Mutating a minibinder against a Klebsiella TraI domain-containing protein

Target, a TraI domain-containing protein from Klebsiella (possibly a single domain of it): MSIISRLFLKIRVALFGGPDHDIIFDTDDEYDIPHTPNKDVQSYLDYPSKPAGITLFSEREILSVHANRLQEINMYIGLPNSDLSEDAYTFTNLVIKPLMEYTRWIHLLPASENHHHAGTGGLLTHSLETAFLALKFAYSTELLPIGLQDEEQIRKRRYLYAAFICGLLHDAGKIFDVDVISSTPGVKSTWRPLSSSLMDWAKSNRIFSYEVIWRKRQANEHSVRAPVFLERCLNDTCLNYLSDVVKERGNDSNLL

Starting minibinder: MSSLALILAFLPRAITLPDEALEEYFDERGIDPNENEEEYERVKDEIIKEKFELYKALMDKYNSEGEVTEEDVEEQIEKLEEFIEKILSE

This is the structural model for those sequences.
Amino acid sequence: MSIISRLFLKIRVALFGGPDHDIIFDTDDEYDIPHTPNKDVQSYLDYPSKPAGITLFSEREILSVHANRLQEINMYIGLPNSDLSEDAYTFTNLVIKPLMEYTRWIHLLPASENHHHAGTGGLLTHSLETAFLALKFAYSTELLPIGLQDEEQIRKRRYLYAAFICGLLHDAGKIFDVDVISSTPGVKSTWRPLSSSLMDWAKSNRIFSYEVIWRKRQANEHSVRAPVFLERCLNDTCLNYLSDVVKERGNDSNLL
Amino acid sequence: MSSLALILAFLPRAITLPDEALEEYFDERGIDPNENEEEYERVKDEIIKEKFELYKALMDKYNSEGEVTEEDVEEQIEKLEEFIEKILSE
Repeated sequence: MSIISRLFLKIRVALFGGPDHDIIFDTDDEYDIPHTPNKDVQSYLDYPSKPAGITLFSEREILSVHANRLQEINMYIGLPNSDLSEDAYTFTNLVIKPLMEYTRWIHLLPASENHHHAGTGGLLTHSLETAFLALKFAYSTELLPIGLQDEEQIRKRRYLYAAFICGLLHDAGKIFDVDVISSTPGVKSTWRPLSSSLMDWAKSNRIFSYEVIWRKRQANEHSVRAPVFLERCLNDTCLNYLSDVVKERGNDSNLL
Repeated sequence: MSSLALILAFLPRAITLPDEALEEYFDERGIDPNENEEEYERVKDEIIKEKFELYKALMDKYNSEGEVTEEDVEEQIEKLEEFIEKILSE
């Protein structure tokens, strides 16, 4: 759904006093991830090297490559998809929106210089792998029933989400292990993850390709920096959902 | 920190595969993981199964005793590190 389509809907509502089925547009278009990978992005990622640097793609295009994984996460995470309000606890609001923000920060960065997931896009692939594994671990264990069965189902769903987020963001601190340098002809700029996402930096500086320069890595440094990403990737709806799990009959603190 | 929060704090350790150590393990033996995918996946599966059992032990303790302590988590981390070291030295 385009910005123009949303503007058109607002104009029609103002003129005619309410929505009509024929003129109602889904305002969640940017968060509707295609069910099949974009072939151009997939082919690009499959090439073994990027001699001209890494090309900028949109968050939606990048996440489409992971459509099968997203469907698997959706099957286990126990979130509804039917409520369209912005603060509803849905798969879109609790999973897709944080993933879009995470992708803005990490784009197609590799997970390591020379090891598994060293290829273009490896960090996101790794993050989704570990998020799904964490989700499966949590799904495969029981929580002791403390009270009514309905309360335990709510606790279980919140615990599943907490596990997913822990797995997703555990390695996010790796963005501090690199410098990102424009490889766009005529543009000299370096990105550091201090004040803006990689993709916002690229847009602001008219960058369409970049190179990754690795710093000397410190053991466990990125796990220390992971909490910083909670505030960058999780909006109030996500944080509220997480904080509700914290309360185990009046004694529990925050999960994170 | 609550017991569930402590178990969740262990989770990143349990789900992180030691990819660098695995790649070094195969390199030292002259085995290309890309051409020996079955053996690579076998080792990964063994590691994942043990990690799940270590995680499950914390959850089982929570369910039976109502509490998991920082010492419990530290013990499981030590067991995980010992297991990884053992399997990769073989």

All structures and outcomes here came from computational prediction rather than laboratory measurement.

Round 1. For the binder's Thr16 to His variant, predicted binding strength shrank sharply. Thr16, in the first helix, had hydrogen-bonded to the target's His170. The bulkier imidazole may have fitted poorly there, but the variant could not be placed reliably on the target. The mutation was dropped.

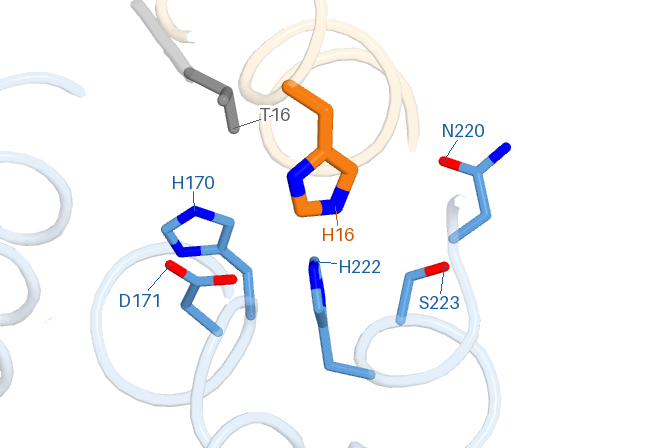
Thr16 to His laid onto the earlier pose near the target's His170 and Asp171, with the old side chain gray, the new one orange and target residues blue. In every panel, a dashed line is a polar contact in that particular model; the text follows the consensus of the predictions, so the two can differ.

Round 2. With Leu8 to Phe and Tyr55 to Arg, the binder was a much weaker predicted hit than the best design so far. Leu8 had nestled against the target's Tyr159, Ala162, Ala163 and Leu255. Tyr55, in the second helix, had lain against the target's Phe137 and Thr141 and hydrogen-bonded to Tyr159. No dependable binding arrangement emerged. Either added bulk or a charge on this largely nonpolar surface could have been responsible, and both mutations were discarded.

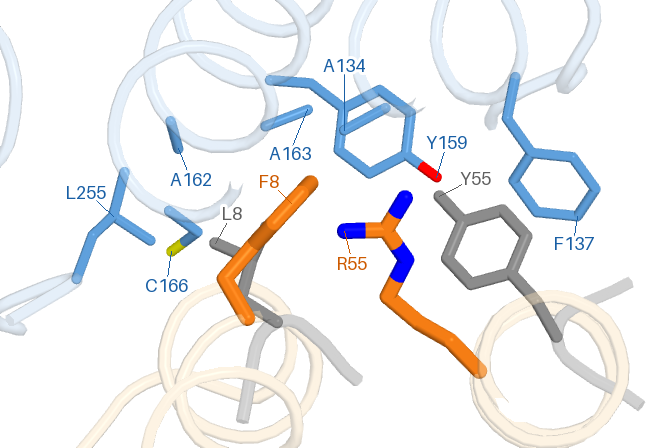
Leu8 to Phe and Tyr55 to Arg, with target residues including Phe137, Tyr159 and Ala163.

Round 3. With Ile15 to Leu and Lys51 to Val, the binder was expected to bind worse. Ile15 had contacted the target's Thr130, Leu133, Ala134 and Phe137, whereas Leu15 met Cys166 and His170 as the binder shifted. Val51 lost the lysine's contact with the target's Phe137. The shift also brought the binder's Asp19 near the target's Asp171, a potentially repulsive pairing. Neither mutation could be blamed individually, and neither was kept.

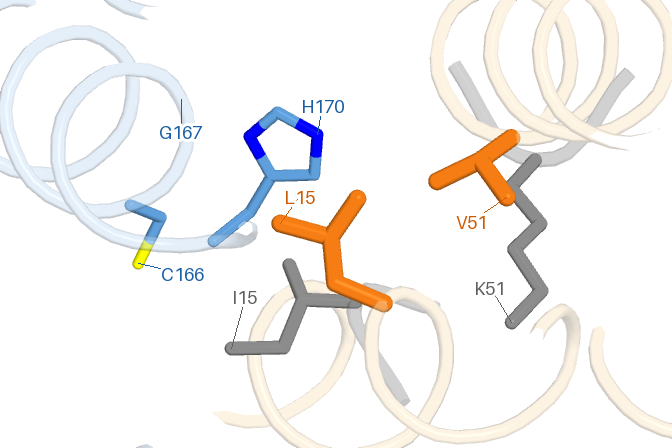
Ile15 to Leu and Lys51 to Val, with the old binder laid onto the new pose beside the target's Cys166, Gly167 and His170.

Round 4. Relative to the best design so far, Leu4 to Phe seemed to strongly disfavor complex formation in the prediction. Leu4, near the start of the first helix, had packed against the target's Leu143, Tyr159 and Glu248. The variant's position was too uncertain to interpret, though a rigid ring may have been too large for this site. Leucine stayed.

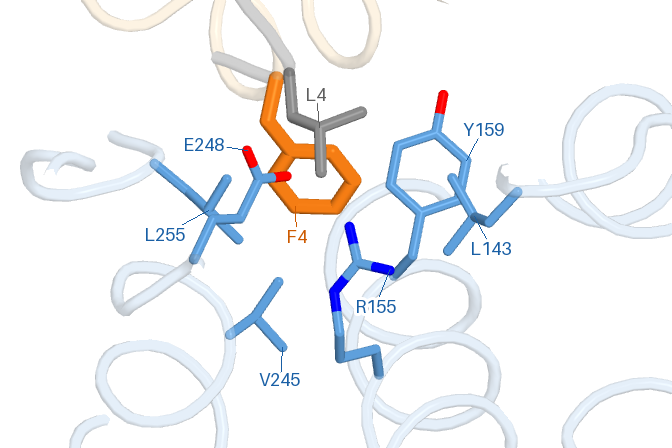
Leu4 to Phe laid onto the earlier pose, near the target's Leu143, Tyr159 and Glu248.

Round 5. For the Ile15 to Val variant, computed binding strength grew substantially. Valine, one carbon smaller, retained the target partners Thr130, Leu133, Ala134 and Phe137, so its own contacts did not explain the gain. Elsewhere, the binder's Glu20 gained a hydrogen bond to the target's His115, while its Tyr55 and Lys56 reached the target's Ala138 and Thr141, respectively. The helices may have settled more favorably. This became the best design so far.

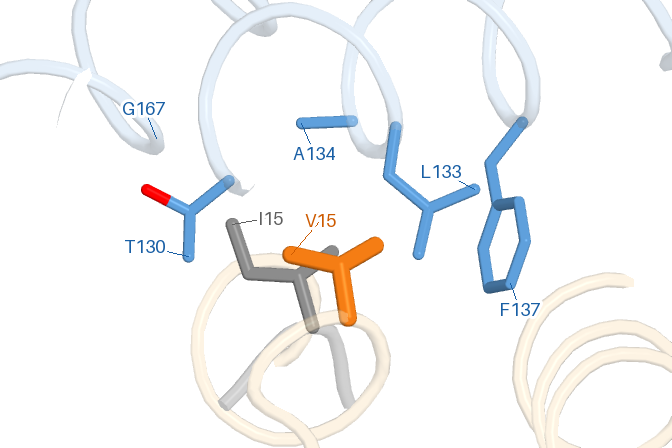
Ile15 to Val, with the target's Thr130, Leu133, Ala134 and Phe137.

Round 6. The binder with Glu20 to Gln was a comparable predicted hit to the best design so far. Glu20 had packed against and hydrogen-bonded to His115 in a target loop, while the neutral glutamine found no lasting partner. That interaction therefore appeared dispensable. Glu20 was retained.

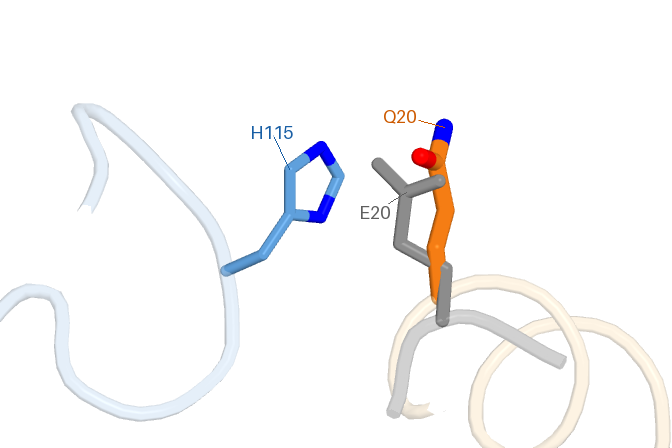
Glu20 to Gln, with the target's His115.

Round 7. With Val15 to Phe and Lys51 to Ser, the binder was predicted to bind better. Phe15 laid a broader hydrophobic surface against the same target residues as valine, and Ser51 still touched the target's Phe137. The binder's Asp27 and Glu41 gained hydrogen bonds to the target's His115 and His116, respectively, although Thr16 lost its bond to the target's His170. The smaller serine may have made room for the ring, but the effects could not be separated. Both mutations were carried forward.

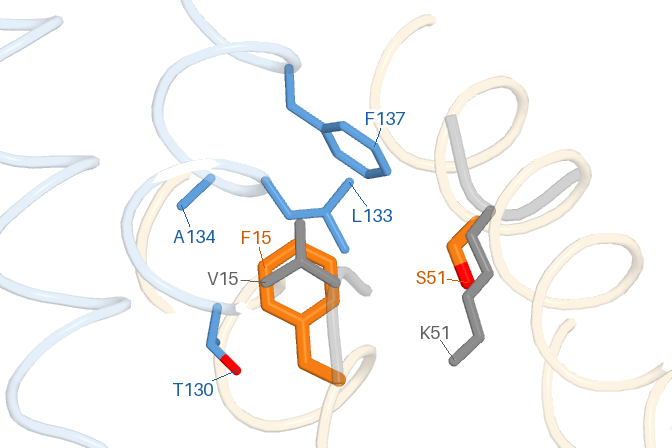
Val15 to Phe and Lys51 to Ser, with the target's Thr130, Leu133, Ala134 and Phe137.

Round 8. Pro18 to Lys seemed to favor formation of the modelled complex. Pro18 had made no consistent target contact, and lysine only grazed the target's His126 and Leu133. The neighboring Asp19 gained a hydrogen bond to the target's His126, while the binder's Glu23 lost its bonds to the target's His115 and His116. Because proline cannot donate a backbone hydrogen bond, replacing it may have helped indirectly by relaxing the first helix. Lys18 joined the best design so far.

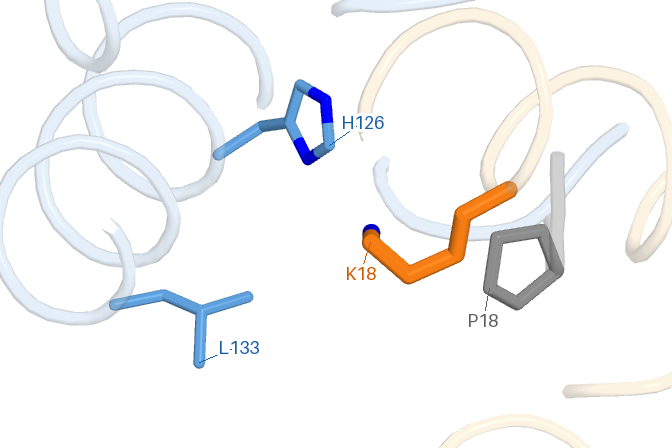
Pro18 to Lys, with the target's His126 and Leu133.

Round 9. For the Met59 to Asn variant, predicted binding strength persisted. Met59, in the second helix, had rested on the target's Thr141, Leu143 and Tyr159. Asparagine kept only Thr141 but hydrogen-bonded to the backbone of the target's Glu142, perhaps offsetting the lost packing. The mutation was not adopted.

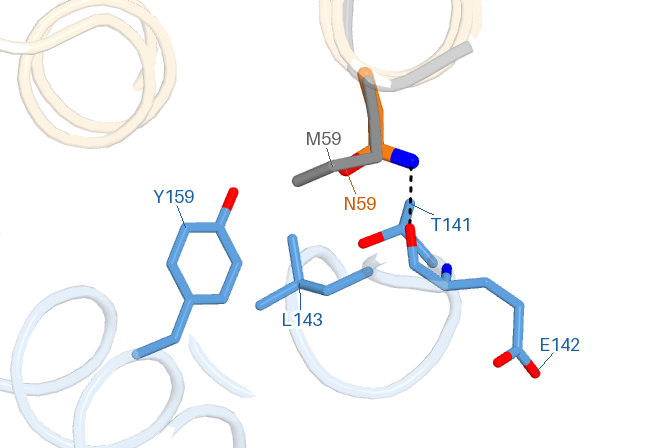
Met59 to Asn, with the target's Thr141, Glu142, Leu143 and Tyr159.

Round 10. With Ile7 to Tyr and Leu8 to Tyr, the binder was a far weaker computed hit. Ile7 had only brushed the target's Tyr159. The binder moved, with Tyr7 taking over Leu8's place against the target's Tyr159, Ala162 and Ala163, and Tyr8 meeting the target's Pro227 and Leu230 instead. As in round 2, the result suggested limited room for a ring at position 8, although that change was never tested alone. Both mutations were rejected.

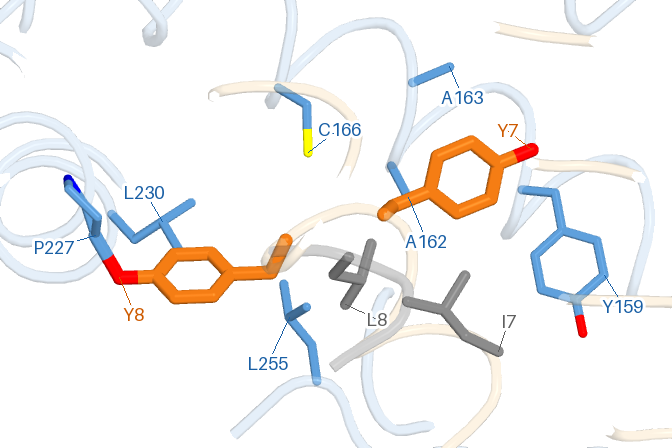
Ile7 to Tyr and Leu8 to Tyr, with the old binder laid onto the new pose near the target's Tyr159, Ala163, Pro227 and Leu230.

Round 11. With Glu37 to Asp, the binder was expected to bind about equally well. Glu37, in the second helix, had scarcely reached the target's His116, and the shorter aspartate made no regular contact. So marginal an interaction probably contributed little. Glu37 remained.

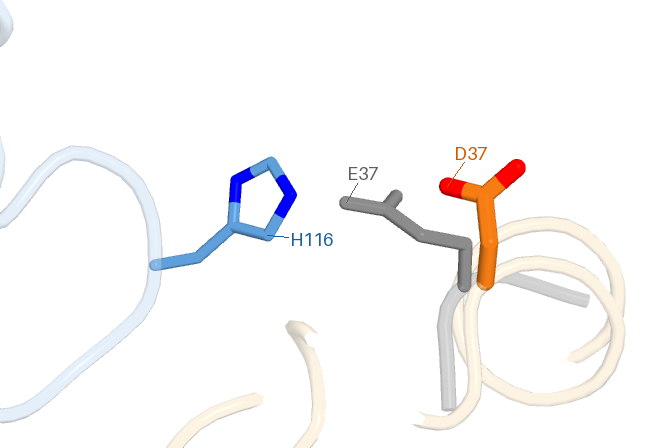
Glu37 to Asp, with the target's His116.

Round 12. Ser64 to Trp seemed to leave predicted complex formation essentially unaffected. Ser64, in the second helix, had just skimmed the target's Arg249, and tryptophan did not settle against the target. Its large ring presumably had nothing to bury against, and it was not kept.

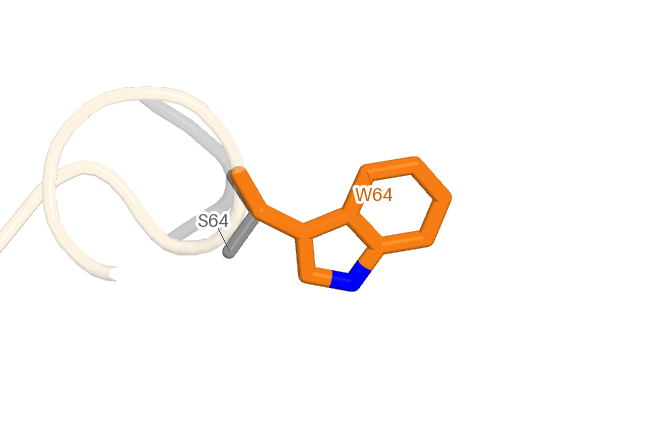
Ser64 to Trp, with no target residue close enough to be drawn.

Round 13. For the variant with Leu11 to Tyr and Phe15 to Thr, modelled binding strength shrank steeply. Leu11 had touched the target's Phe137 and Ala163. Tyr11 spread into Phe15's former site and hydrogen-bonded to the backbone of the target's Thr130 and Ala134, while Thr15 contacted the target's Thr130 and His170. Polar hydroxyl groups may have been poor substitutes for hydrophobic packing here. Their individual effects were unknown, and both mutations were dropped.

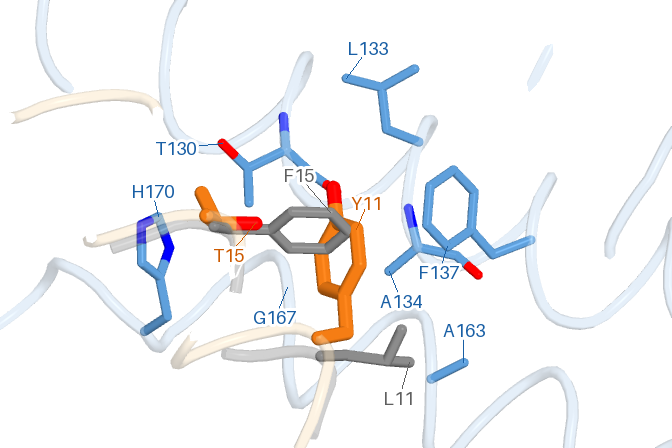
Leu11 to Tyr and Phe15 to Thr, with target residues including Thr130, Ala134, Phe137 and His170.

Round 14. The binder with Tyr55 to Ala was a much weaker predicted hit than the best design so far. Tyr55 had covered the target's Phe137, Ala138 and Thr141 and hydrogen-bonded to Tyr159, whereas alanine reached only Phe137. The binder's Leu4 also lost contact with the target's Leu143 and Tyr159, suggesting that the tyrosine helped seat both helices. Tyr55 was preserved.

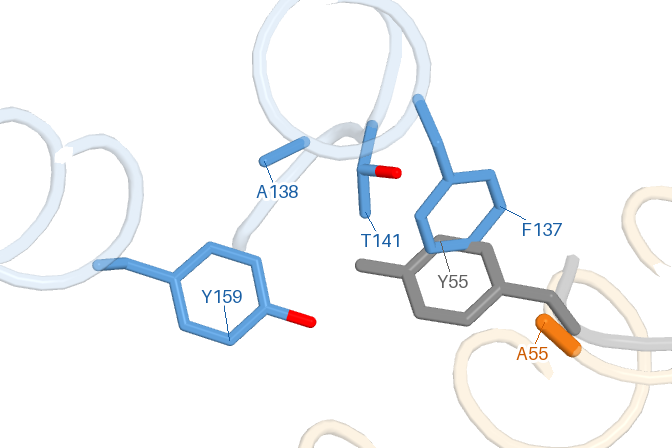
Tyr55 to Ala, with the target's Phe137, Ala138, Thr141 and Tyr159.

The best design overall came from round 8 and carried Ile15 to Phe, Pro18 to Lys and Lys51 to Ser. It was predicted to bind far better than the starting design, with a confidently modelled interface.

Final sequence: MSSLALILAFLPRAFTLKDEALEEYFDERGIDPNENEEEYERVKDEIIKESFELYKALMDKYNSEGEVTEEDVEEQIEKLEEFIEKILSE

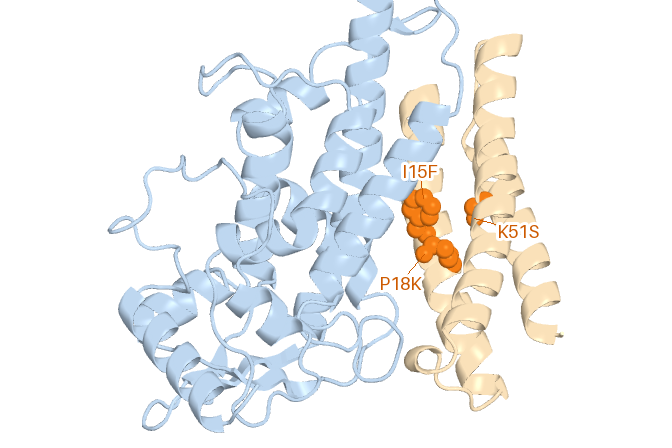
The whole final complex, with the target pale blue, the binder pale orange and side chains differing from the start as orange spheres.

Against this target, the predictions favored hydrophobic coverage of the surface around its Leu133, Phe137, Tyr159 and Ala163. On the binder, that meant leucines at positions 4, 8 and 11, tyrosine at 55, and a nonpolar residue at 15, either valine or phenylalanine paired with Ser51. Lysine was preferred to proline at 18, and threonine to histidine at 16. Position 59 accepted either packing or a backbone hydrogen bond, while the substitutions at 20, 37 and 64 mattered little. The predictions argued against phenylalanine at 4 and alanine at 55. Less certainly, because these came in paired mutations, they also disfavored rings at 7, 8 and 11, leucine or threonine at 15, valine at 51 and arginine at 55.